# Editing a minibinder against exodeoxyribonuclease III

A phenylalanine on a β-strand lies at the heart of this site on exodeoxyribonuclease III, a DNA repair enzyme from Archaeoglobi. More hydrophobic strand residues lie to one side of it, and short helices bearing charged side chains to the other. A 63-residue minibinder meets this surface with two helices.

Target sequence: MKVATFNVNSINSRLHIVIPWLKEKKPDFFCMQETKVEDRKFPAADFHRLGYHVLFRGRGGQSGVALASVREPVRFSFGLNGEDEDRLIFADFGHLKIINVYIPQGFRIDSEKYAYKLKWLENFYQWLKGLDLSEKILICGDMNVAPEPIDVHSPEKLKNHVCFHEDARRAYRKILDLGFVDLLRKMHPNERIYSFYDYRVKGAIEKGLGWRVDAILATKPLAEKCISCDVDIKPRLAEKPSDHLPIIAEFRDEISG

Starting binder: MSDEVRRHKALEAENFLDWVEEEIKKLREFRRSGASEREYFRRLRQFIRDFRIYSRILSRLLR

Co-folded model of the target and the binder:
């Protein structure tokens, strides 16, 4: 079984990257964030002709989430308690549940947007507590949190950034402490691996000036079956790329579809 | 059927109709552009394949 997550930074602007990548990697499940397209303009046909079912929710301009799958979900929902439908997909495939998430970025630590981010993280924590965490559950997405100093290029300089501030990291750690394993960090415990390079930072890739804010989180029954979890740099090097990299995880178990 | 599932089905149905209309329009424009019969039939066969796949997914969704 292959699962991938990618903040596409506009799906319509990234089809030239996403479609060839899906043909090559052939993930069974593909979580997308920042689709930046209203539902009527979501490119559903491009996914369907690759044999994917697709769930999507977006309002245009900002945010937006999508989940492509080789299996039809038995049930699904959007948003967190009926709010922020463009930030979360829950999908139940029977013996596997997938949560695709786009956590709020937060702007600045002294802003209402950061207070909103912290509240969103607490509400997400409370919502996750309502699930049976002995089951096979994935949380995939853009967490907008670099969990540890190894996950940012300059931890001392970045300690007041909304994606690395101690309050956001503490709120995120509460979620992990429910029993979710960060698969990229599990498979690479001591390596500096980044999922995001800011467009505005000159030479960010060459200088290693990145962040790890994207993740695939798994409950223990599923984490024990993880064979690999890696970032793919090639999409970031393409023409008109996203500022994020896709993450792909592989598991021993196959999902027939 | 939940309101989420009903809304998703309605949305997918509308997106399918829009896609078919736009693909037919593109094919007719390509034929009028002076394309060779061989290239036109290649694109038409590609549309027929894509339509078959999309229609199958949509038919299952709308059950």
């Amino acid at each position: 079984m292959k699962v991938a997550t990618f903040n596409v930074n506009s799906i319509n602007s990234r089809l030239h990257i996403v479609i060839p990548w899906l043909k090559e990697k052939k993930p069974d499940f593909f979580c997308m964030q920042e689709t930046k397209v209203e539902d009527r303009k979501f490119p559903a046909a491009d996914f369907h002709r690759l044999g994917y079912h697709v769930l999507f929710r977006g309002r245009g301009g900002q945010s937006g989430v999508a989940l492509a799958s080789v299996r039809e979900p038995v049930r699904f929902s959007f948003g967190l308690n009926g709010e922020d439908e463009d930030r979360l997909i829950f999908a139940d495939f029977g013996h596997l549940k997938i949560i695709n998430v786009y956590i709020p970025q937060g702007f600045r630590i002294d802003s209402e947007k950061y207070a909103y981010k912290l509240k969103w993280l607490e509400n997400f924590y409370q919502w996750l507590k309502g699930l049976d965490l002995s089951e096979k559950i994935l949380i995939c997405g853009d967490m907008n949190v670099a969990p540890e100093p190894i996950d940012v290029h300059s931890p001392e300089k970045l300690k007041n950034h909304v994606c690395f501030h101690e309050d956001a990291r503490r709120a995120y750690r509460k979620i992990l402490d429910l029993g979710f394993v960060d698969l990229l960090r599990k498979m690479h415990p001591n390596e500096r691996i980044y999922s995001f390079y800011d467009y505005r930072v000159k030479g960010a890739i060459e200088k290693g000036l990145g962040w790890r804010v994207d993740a695939i989180l798994a409950t223990k029954p599923l984490a024990e079956k993880c064979i690999s979890c890696d970032v793919d740099i090639k999409p970031r090097l393409a023409e008109k790329p996203s500022d994020h990299l896709p993450i792909i995880a592989e598991f021993r178990d196959e999902i027939s579809g | 059927m939940s309101d989420e599932v009903r809304r998703h089905k309605a949305l997918e149905a509308e997106n399918f109709l829009d896609w078919v209309e736009e693909e037919i329009k593109k094919l007719r424009e390509f034929r009028r552009s002076g394309a060779s019969e061989r290239e036109y039939f290649r694109r038409l066969r590609q549309f027929i394949r894509d339509f078959r796949i999309y229609s199958r997914i949509l038919s299952r969704l709308l059950r």

Every structure and binding outcome here comes from computation rather than experiment. Each variant is made from the best design so far and compared with it. Edits always name binder residues, and target residues are marked as such.

## Variant 1

W19, in helix 1, rests against the target's A45. Would W19I be expected to raise or lower binding?

Prediction: Lower it, most likely. The variant cannot be placed reliably on the target, and W19 stays. Isoleucine may be too short to cover the small alanine as the broad indole ring does.

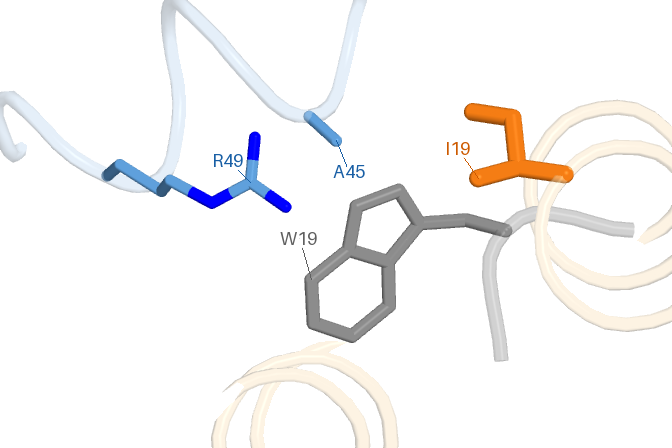
W19I near target A45 and R49, with the old side chain gray, the new one orange and target residues blue. Each close-up shows one of several predicted models, with close polar atoms joined by dashes; only those that persist from model to model count as bonds in the text.

## Variant 2

L11, in helix 1, fits against the target's D39, R40 and F56. Is L11F deleterious to binding?

Prediction: Yes, severely. No dependable binding arrangement emerges, and L11 stays. A rigid phenyl ring is probably too bulky for the space leucine occupies.

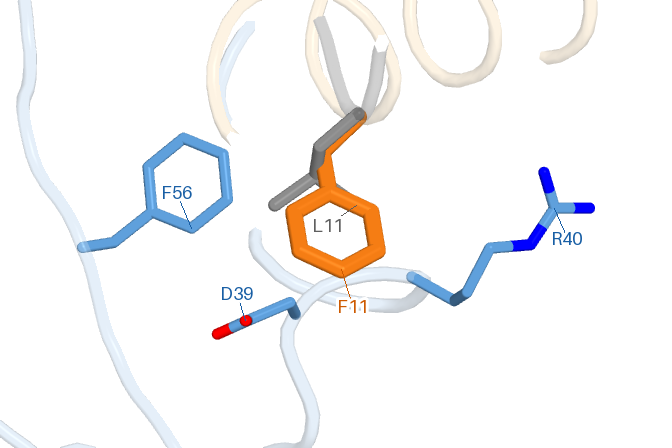
L11F beside target D39, R40 and F56.

## Variant 3

E12, in helix 1, hydrogen-bonds to the target's H48 and touches its F56. Does the E12R variant lose affinity?

Prediction: No, it gains modelled affinity, and E12R is carried forward. Arginine keeps those contacts and adds a hydrogen bond to the backbone of target V54, plausibly because it is long and can donate to a carbonyl. Binder N15 also gains contacts, while V5 and H8 lose some, including H8's own bond to that backbone.

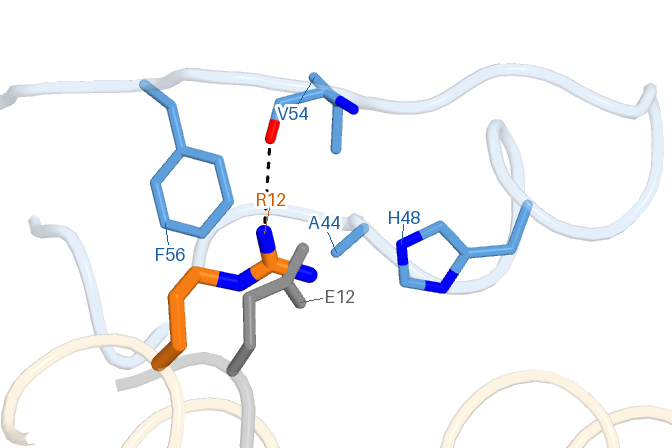
E12R among target H48, V54 and F56.

## Variant 4

H8, in helix 1, now leans only on the target's F76. Would H8Y make a stronger or weaker binder?

Prediction: Stronger, and H8Y is carried forward. Tyrosine lies against the target's L55, F76 and F78 and hydrogen-bonds to the backbone of its F56. A ring with a polar tip seems well suited to a hydrophobic patch bordered by accessible backbone.

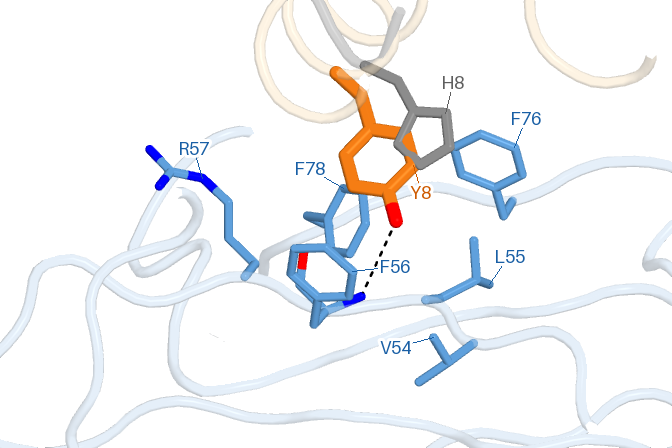
H8Y among target L55, F56, F76 and F78.

## Variant 5

Y8 occupies that patch, while R60, in helix 2, forms a salt bridge with the target's E72. Before Y8L and R60A go on an order sheet together, do they hurt binding?

Prediction: Yes, binding is expected to suffer badly. The model finds no convincing placement, and both edits are dropped. Losing the tyrosine, the salt bridge or both could be responsible.

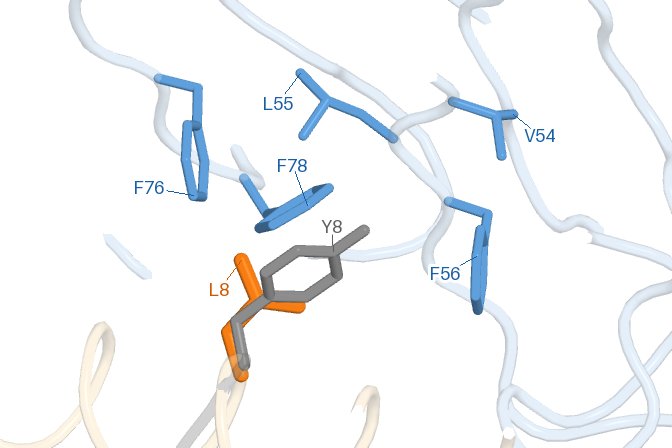
Y8L near target L55, F56, F76 and F78, with the designs superimposed.

## Variant 6

N15, in helix 1, hydrogen-bonds to the target backbone at D39, R40 and F42, and touches target R40 and F56. Should N15L raise or lower binding?

Prediction: Neither; binding is likely about unchanged, so N15 stays. Leucine sits against the target's D39, R40 and F56. Elsewhere, binder Y54 gains contact with target A45, while binder R7 and E14 lose salt bridges. Hydrophobic contact may roughly repay the lost polar interactions.

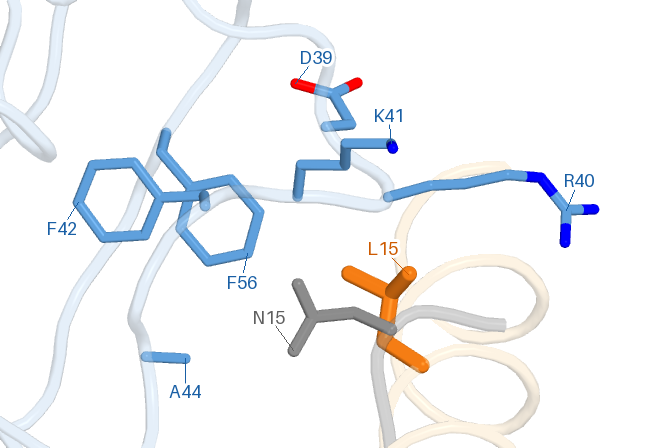
N15L beside target D39, R40, F42 and F56.

## Variant 7

R12 hydrogen-bonds to the target's H48 and V54 backbone and lies over its F56. Is R12P deleterious to binding?

Prediction: Yes, highly deleterious. No reliable complex is obtained, and R12 stays. Proline cannot make arginine's bonds and probably also distorts the helix, since it lacks a backbone amide hydrogen.

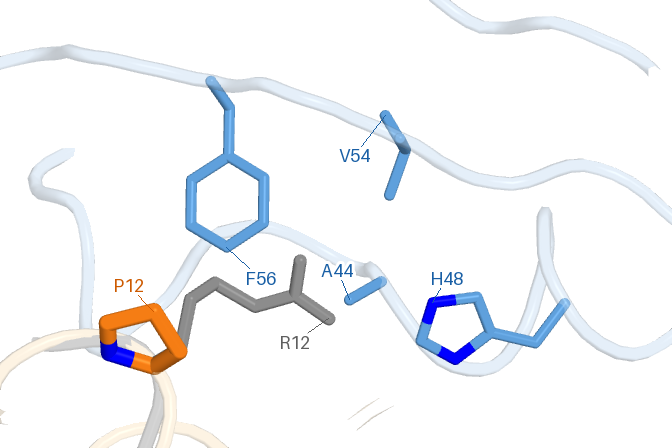
R12P near target H48, V54 and F56, with the designs superimposed.

## Variant 8

E4, early in helix 1, touches the target's S77 and hydrogen-bonds to its F78 backbone, but lies near the like charge of target E85. Does the E4K variant lose affinity?

Prediction: Yes, computed affinity falls, and the edit is dropped. The binder adopts a different pose, with K4 against target L237. Reversing the charge might seem to invite a salt bridge with target E85, but none appears, and the contacts do not explain the move.

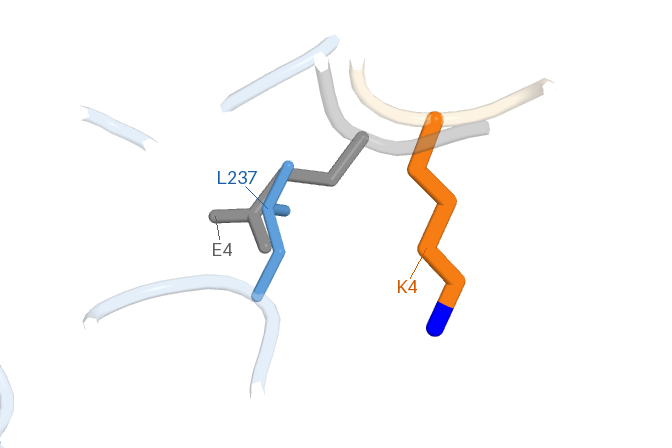
E4K and target L237, with the designs superimposed.

## Variant 9

Y8 contacts the target's L55, F76 and F78 and bonds to its F56 backbone. Would Y8F give a stronger or weaker binder?

Prediction: Weaker, so Y8 stays. Phenylalanine still nestles against these residues but makes no hydrogen bond. Since only the hydroxyl is removed, its bond to the backbone probably contributes to tyrosine's advantage.

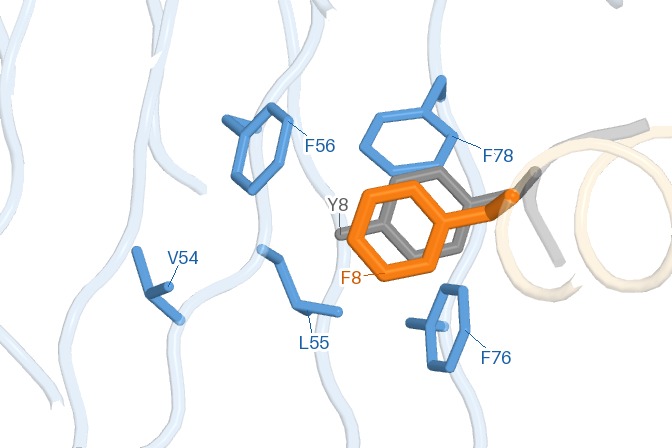
Y8F among target L55, F56, F76 and F78.

## Variant 10

E4 still touches target S77 and bonds to the backbone of target F78, close to the target's acidic E85. Does E4Q hurt binding?

Prediction: No, it is expected to help, and E4Q is carried forward. Glutamine keeps the backbone bond, rests against target F78 and E85, and hydrogen-bonds to the latter. A neutral amide of similar size apparently turns repulsion into attraction, even as binder R12 loses its bond to target H48.

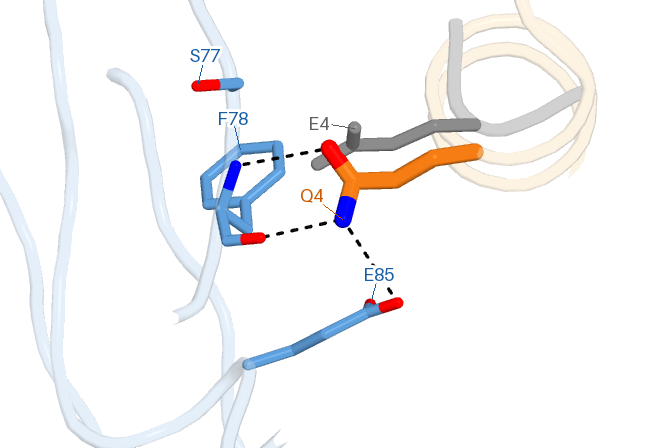
E4Q beside target S77, F78 and E85.

## Variant 11

Y8 retains its ring contacts with target L55, F76 and F78 and its bond to target F56. Would Y8Q be expected to raise or lower binding?

Prediction: Lower it sharply, most likely, so Y8 stays. Glutamine touches only target F76 and F78, and binder R60 loses its salt bridge. A flexible amide seems to replace neither the ring's broad surface nor its well-placed hydroxyl.

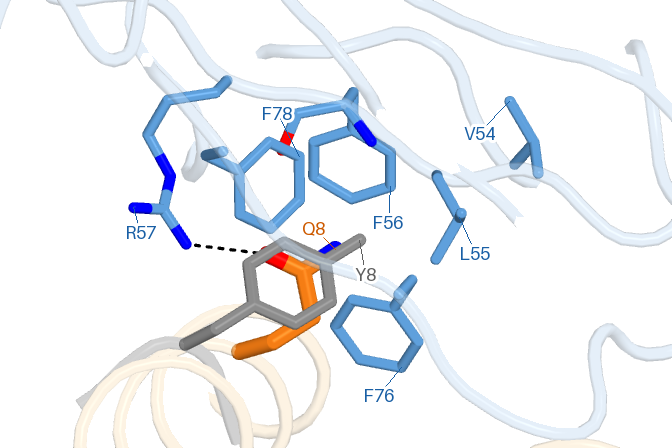
Y8Q among target L55, F56, F76 and F78.

## Variant 12

Q4 hydrogen-bonds to the target's E85 and F78 backbone, and R60 pairs with target E72. Is Q4E with R60D deleterious to binding?

Prediction: Yes, deleterious, and neither edit is kept. E4 retains the backbone bond, but it and D60 each face a target glutamate, so repulsion is the likely cause. Variant 10 already favors glutamine at position 4, while the share due to R60D is unknown.

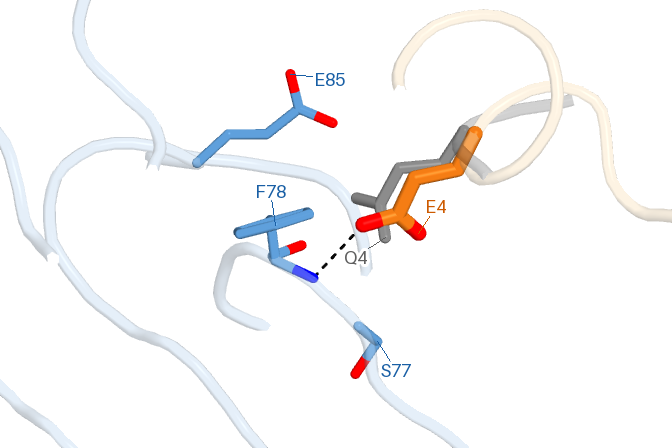
Q4E beside target S77, F78 and E85.

## Variant 13

R12 bonds to the target's V54 backbone and touches its F56, while D50, in helix 2, forms a salt bridge with target R49. Does the variant with R12M and D50Y lose affinity?

Prediction: Yes, much of the modelled affinity is lost, and both edits are dropped. M12 still touches target F56 and Y50 touches target R49, but the polar links are gone. Binder Y8 also shifts its backbone bond from target F56 to V54. Simple contact seems a poor substitute here, though the effects of the edits cannot be separated.

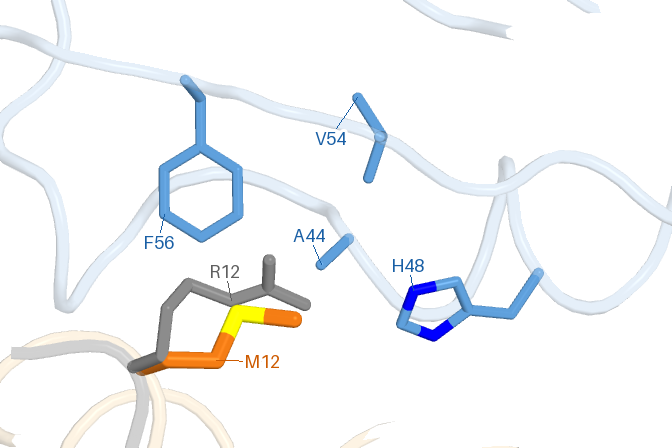
R12M among target H48, V54 and F56.

## Variant 14

Y8 sits on the patch around target F76, and I57, in helix 2, rests on target H48. Would Y8N with I57H make a stronger or weaker binder?

Prediction: Far weaker, and neither edit is kept. The binder relocates, with N8 bonding to the target's H188 and M187 backbone, and H57 touching target I233. Losing hydrophobic surface on either helix, or both, may undo the original fit.

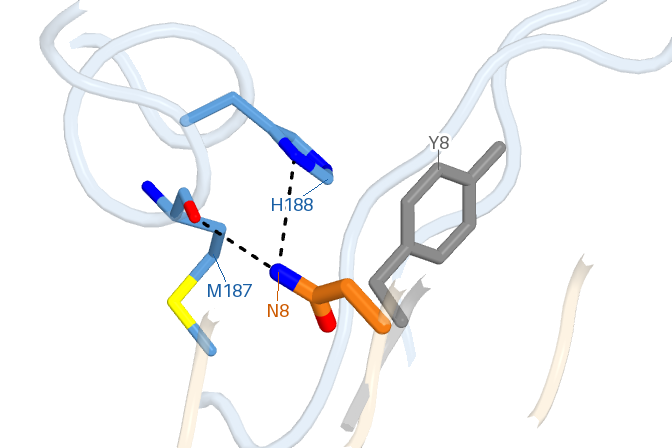
Y8N and target M187 and H188, with the designs superimposed.

## Variant 15

D18, in helix 1, forms a salt bridge with target R40, while Q46, in helix 2, only grazes target R49. Do D18E and Q46L together hurt binding?

Prediction: Yes, computed binding suffers greatly, and both are dropped. In a changed pose, E18 pairs with target R192 and L46 has no consistent partner. Glutamate's extra length might spoil the original salt bridge, but the contacts neither explain so large a loss nor assign it to one edit.

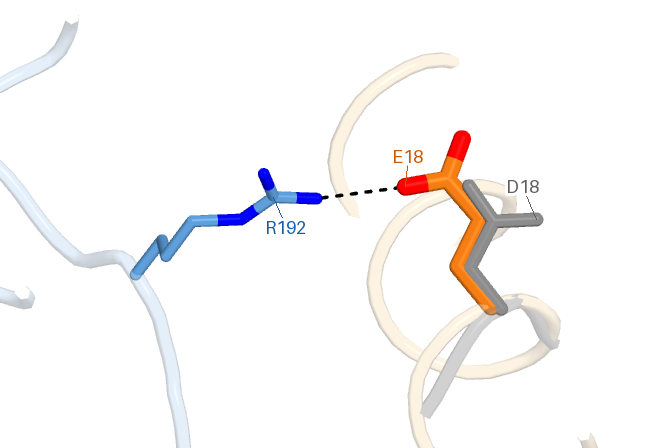
D18E and target R192, with the designs superimposed.

## Variant 16

N15 bonds to the target backbone at D39, R40 and F42, and L61, in helix 2, touches target F76. Should N15M with L61F raise or lower binding?

Prediction: Raise it, most likely, and both edits are carried forward. M15 lies along target D39, R40 and F56, while F61 reaches target L55 as well as F76. Binder Y8 trades side-chain contact with target L55 for F56, and binder E14 loses its salt bridge to target R40. Broader hydrophobic coverage may explain the gain, but neither edit can be credited alone.

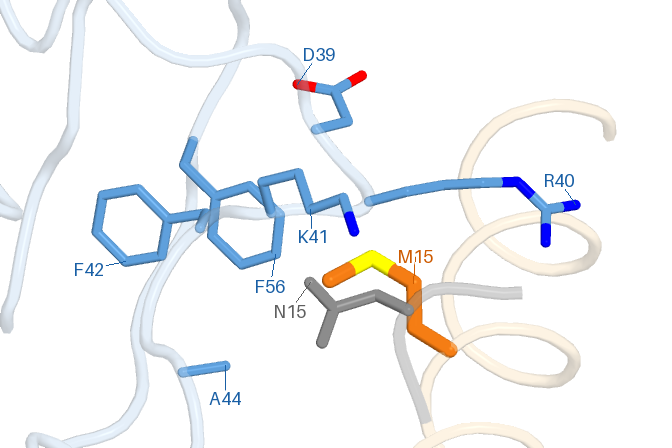
N15M beside target D39, R40, F42 and F56.

## Variant 17

E14, in helix 1, now only brushes target R40, and I57 rests on target H48. Is E14Y with I57Q deleterious to binding?

Prediction: Yes, deleterious, and neither edit is kept. Y14 remains peripheral, while Q57 touches target H48 and H53 and hydrogen-bonds to the latter. Taking an amide out of water may cost more than this bond returns, although the tyrosine could also contribute.

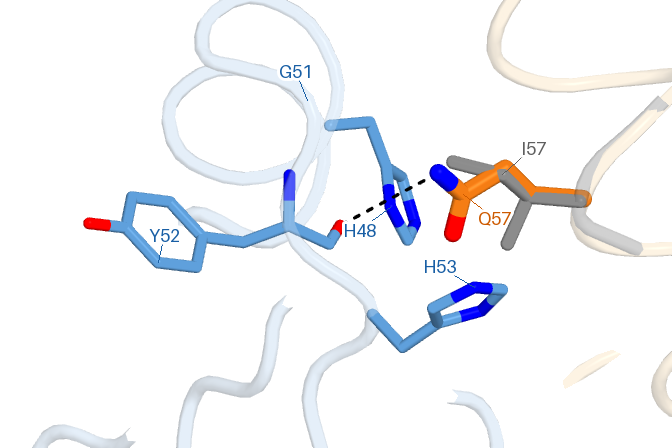
I57Q near target H48, G51, Y52 and H53.

## The final design

The best design overall is variant 16, which carries E4Q, H8Y, E12R, N15M and L61F. It has a confidently modelled interface and is predicted to bind far better than the starting design.

Final binder: MSDQVRRYKALRAEMFLDWVEEEIKKLREFRRSGASEREYFRRLRQFIRDFRIYSRILSRFLR

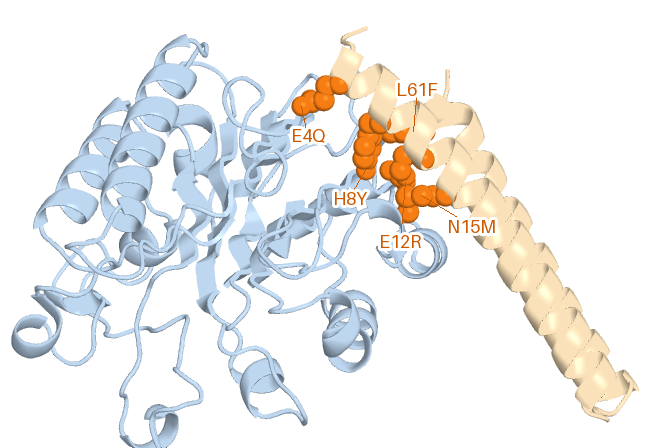
The final complex, with the target pale blue, the binder pale orange and side chains that differ from the start as orange spheres.

## What this target wants from a binder

The predictions favor a first helix that covers the target's hydrophobic strand residues while hydrogen-bonding to their backbone. At binder position 8, tyrosine does both and outperforms every alternative tried. Position 12 favors arginine, which reaches across target F56 to the V54 backbone, and position 4 favors neutral glutamine beside target E85.

Leucine suits position 11 and tryptophan position 19. Position 15 accepts polar or hydrophobic side chains, and methionine there is favored together with phenylalanine at 61. Binder I53, Y54 and I57 cover target H48, while binder D18 and D50 pair with target R40 and R49, although no variant isolates their contributions.

The predictions argue against proline at 12, a bulky ring at 11, a smaller side chain at 19, either charge at 4, and loss of the ring or hydroxyl at 8.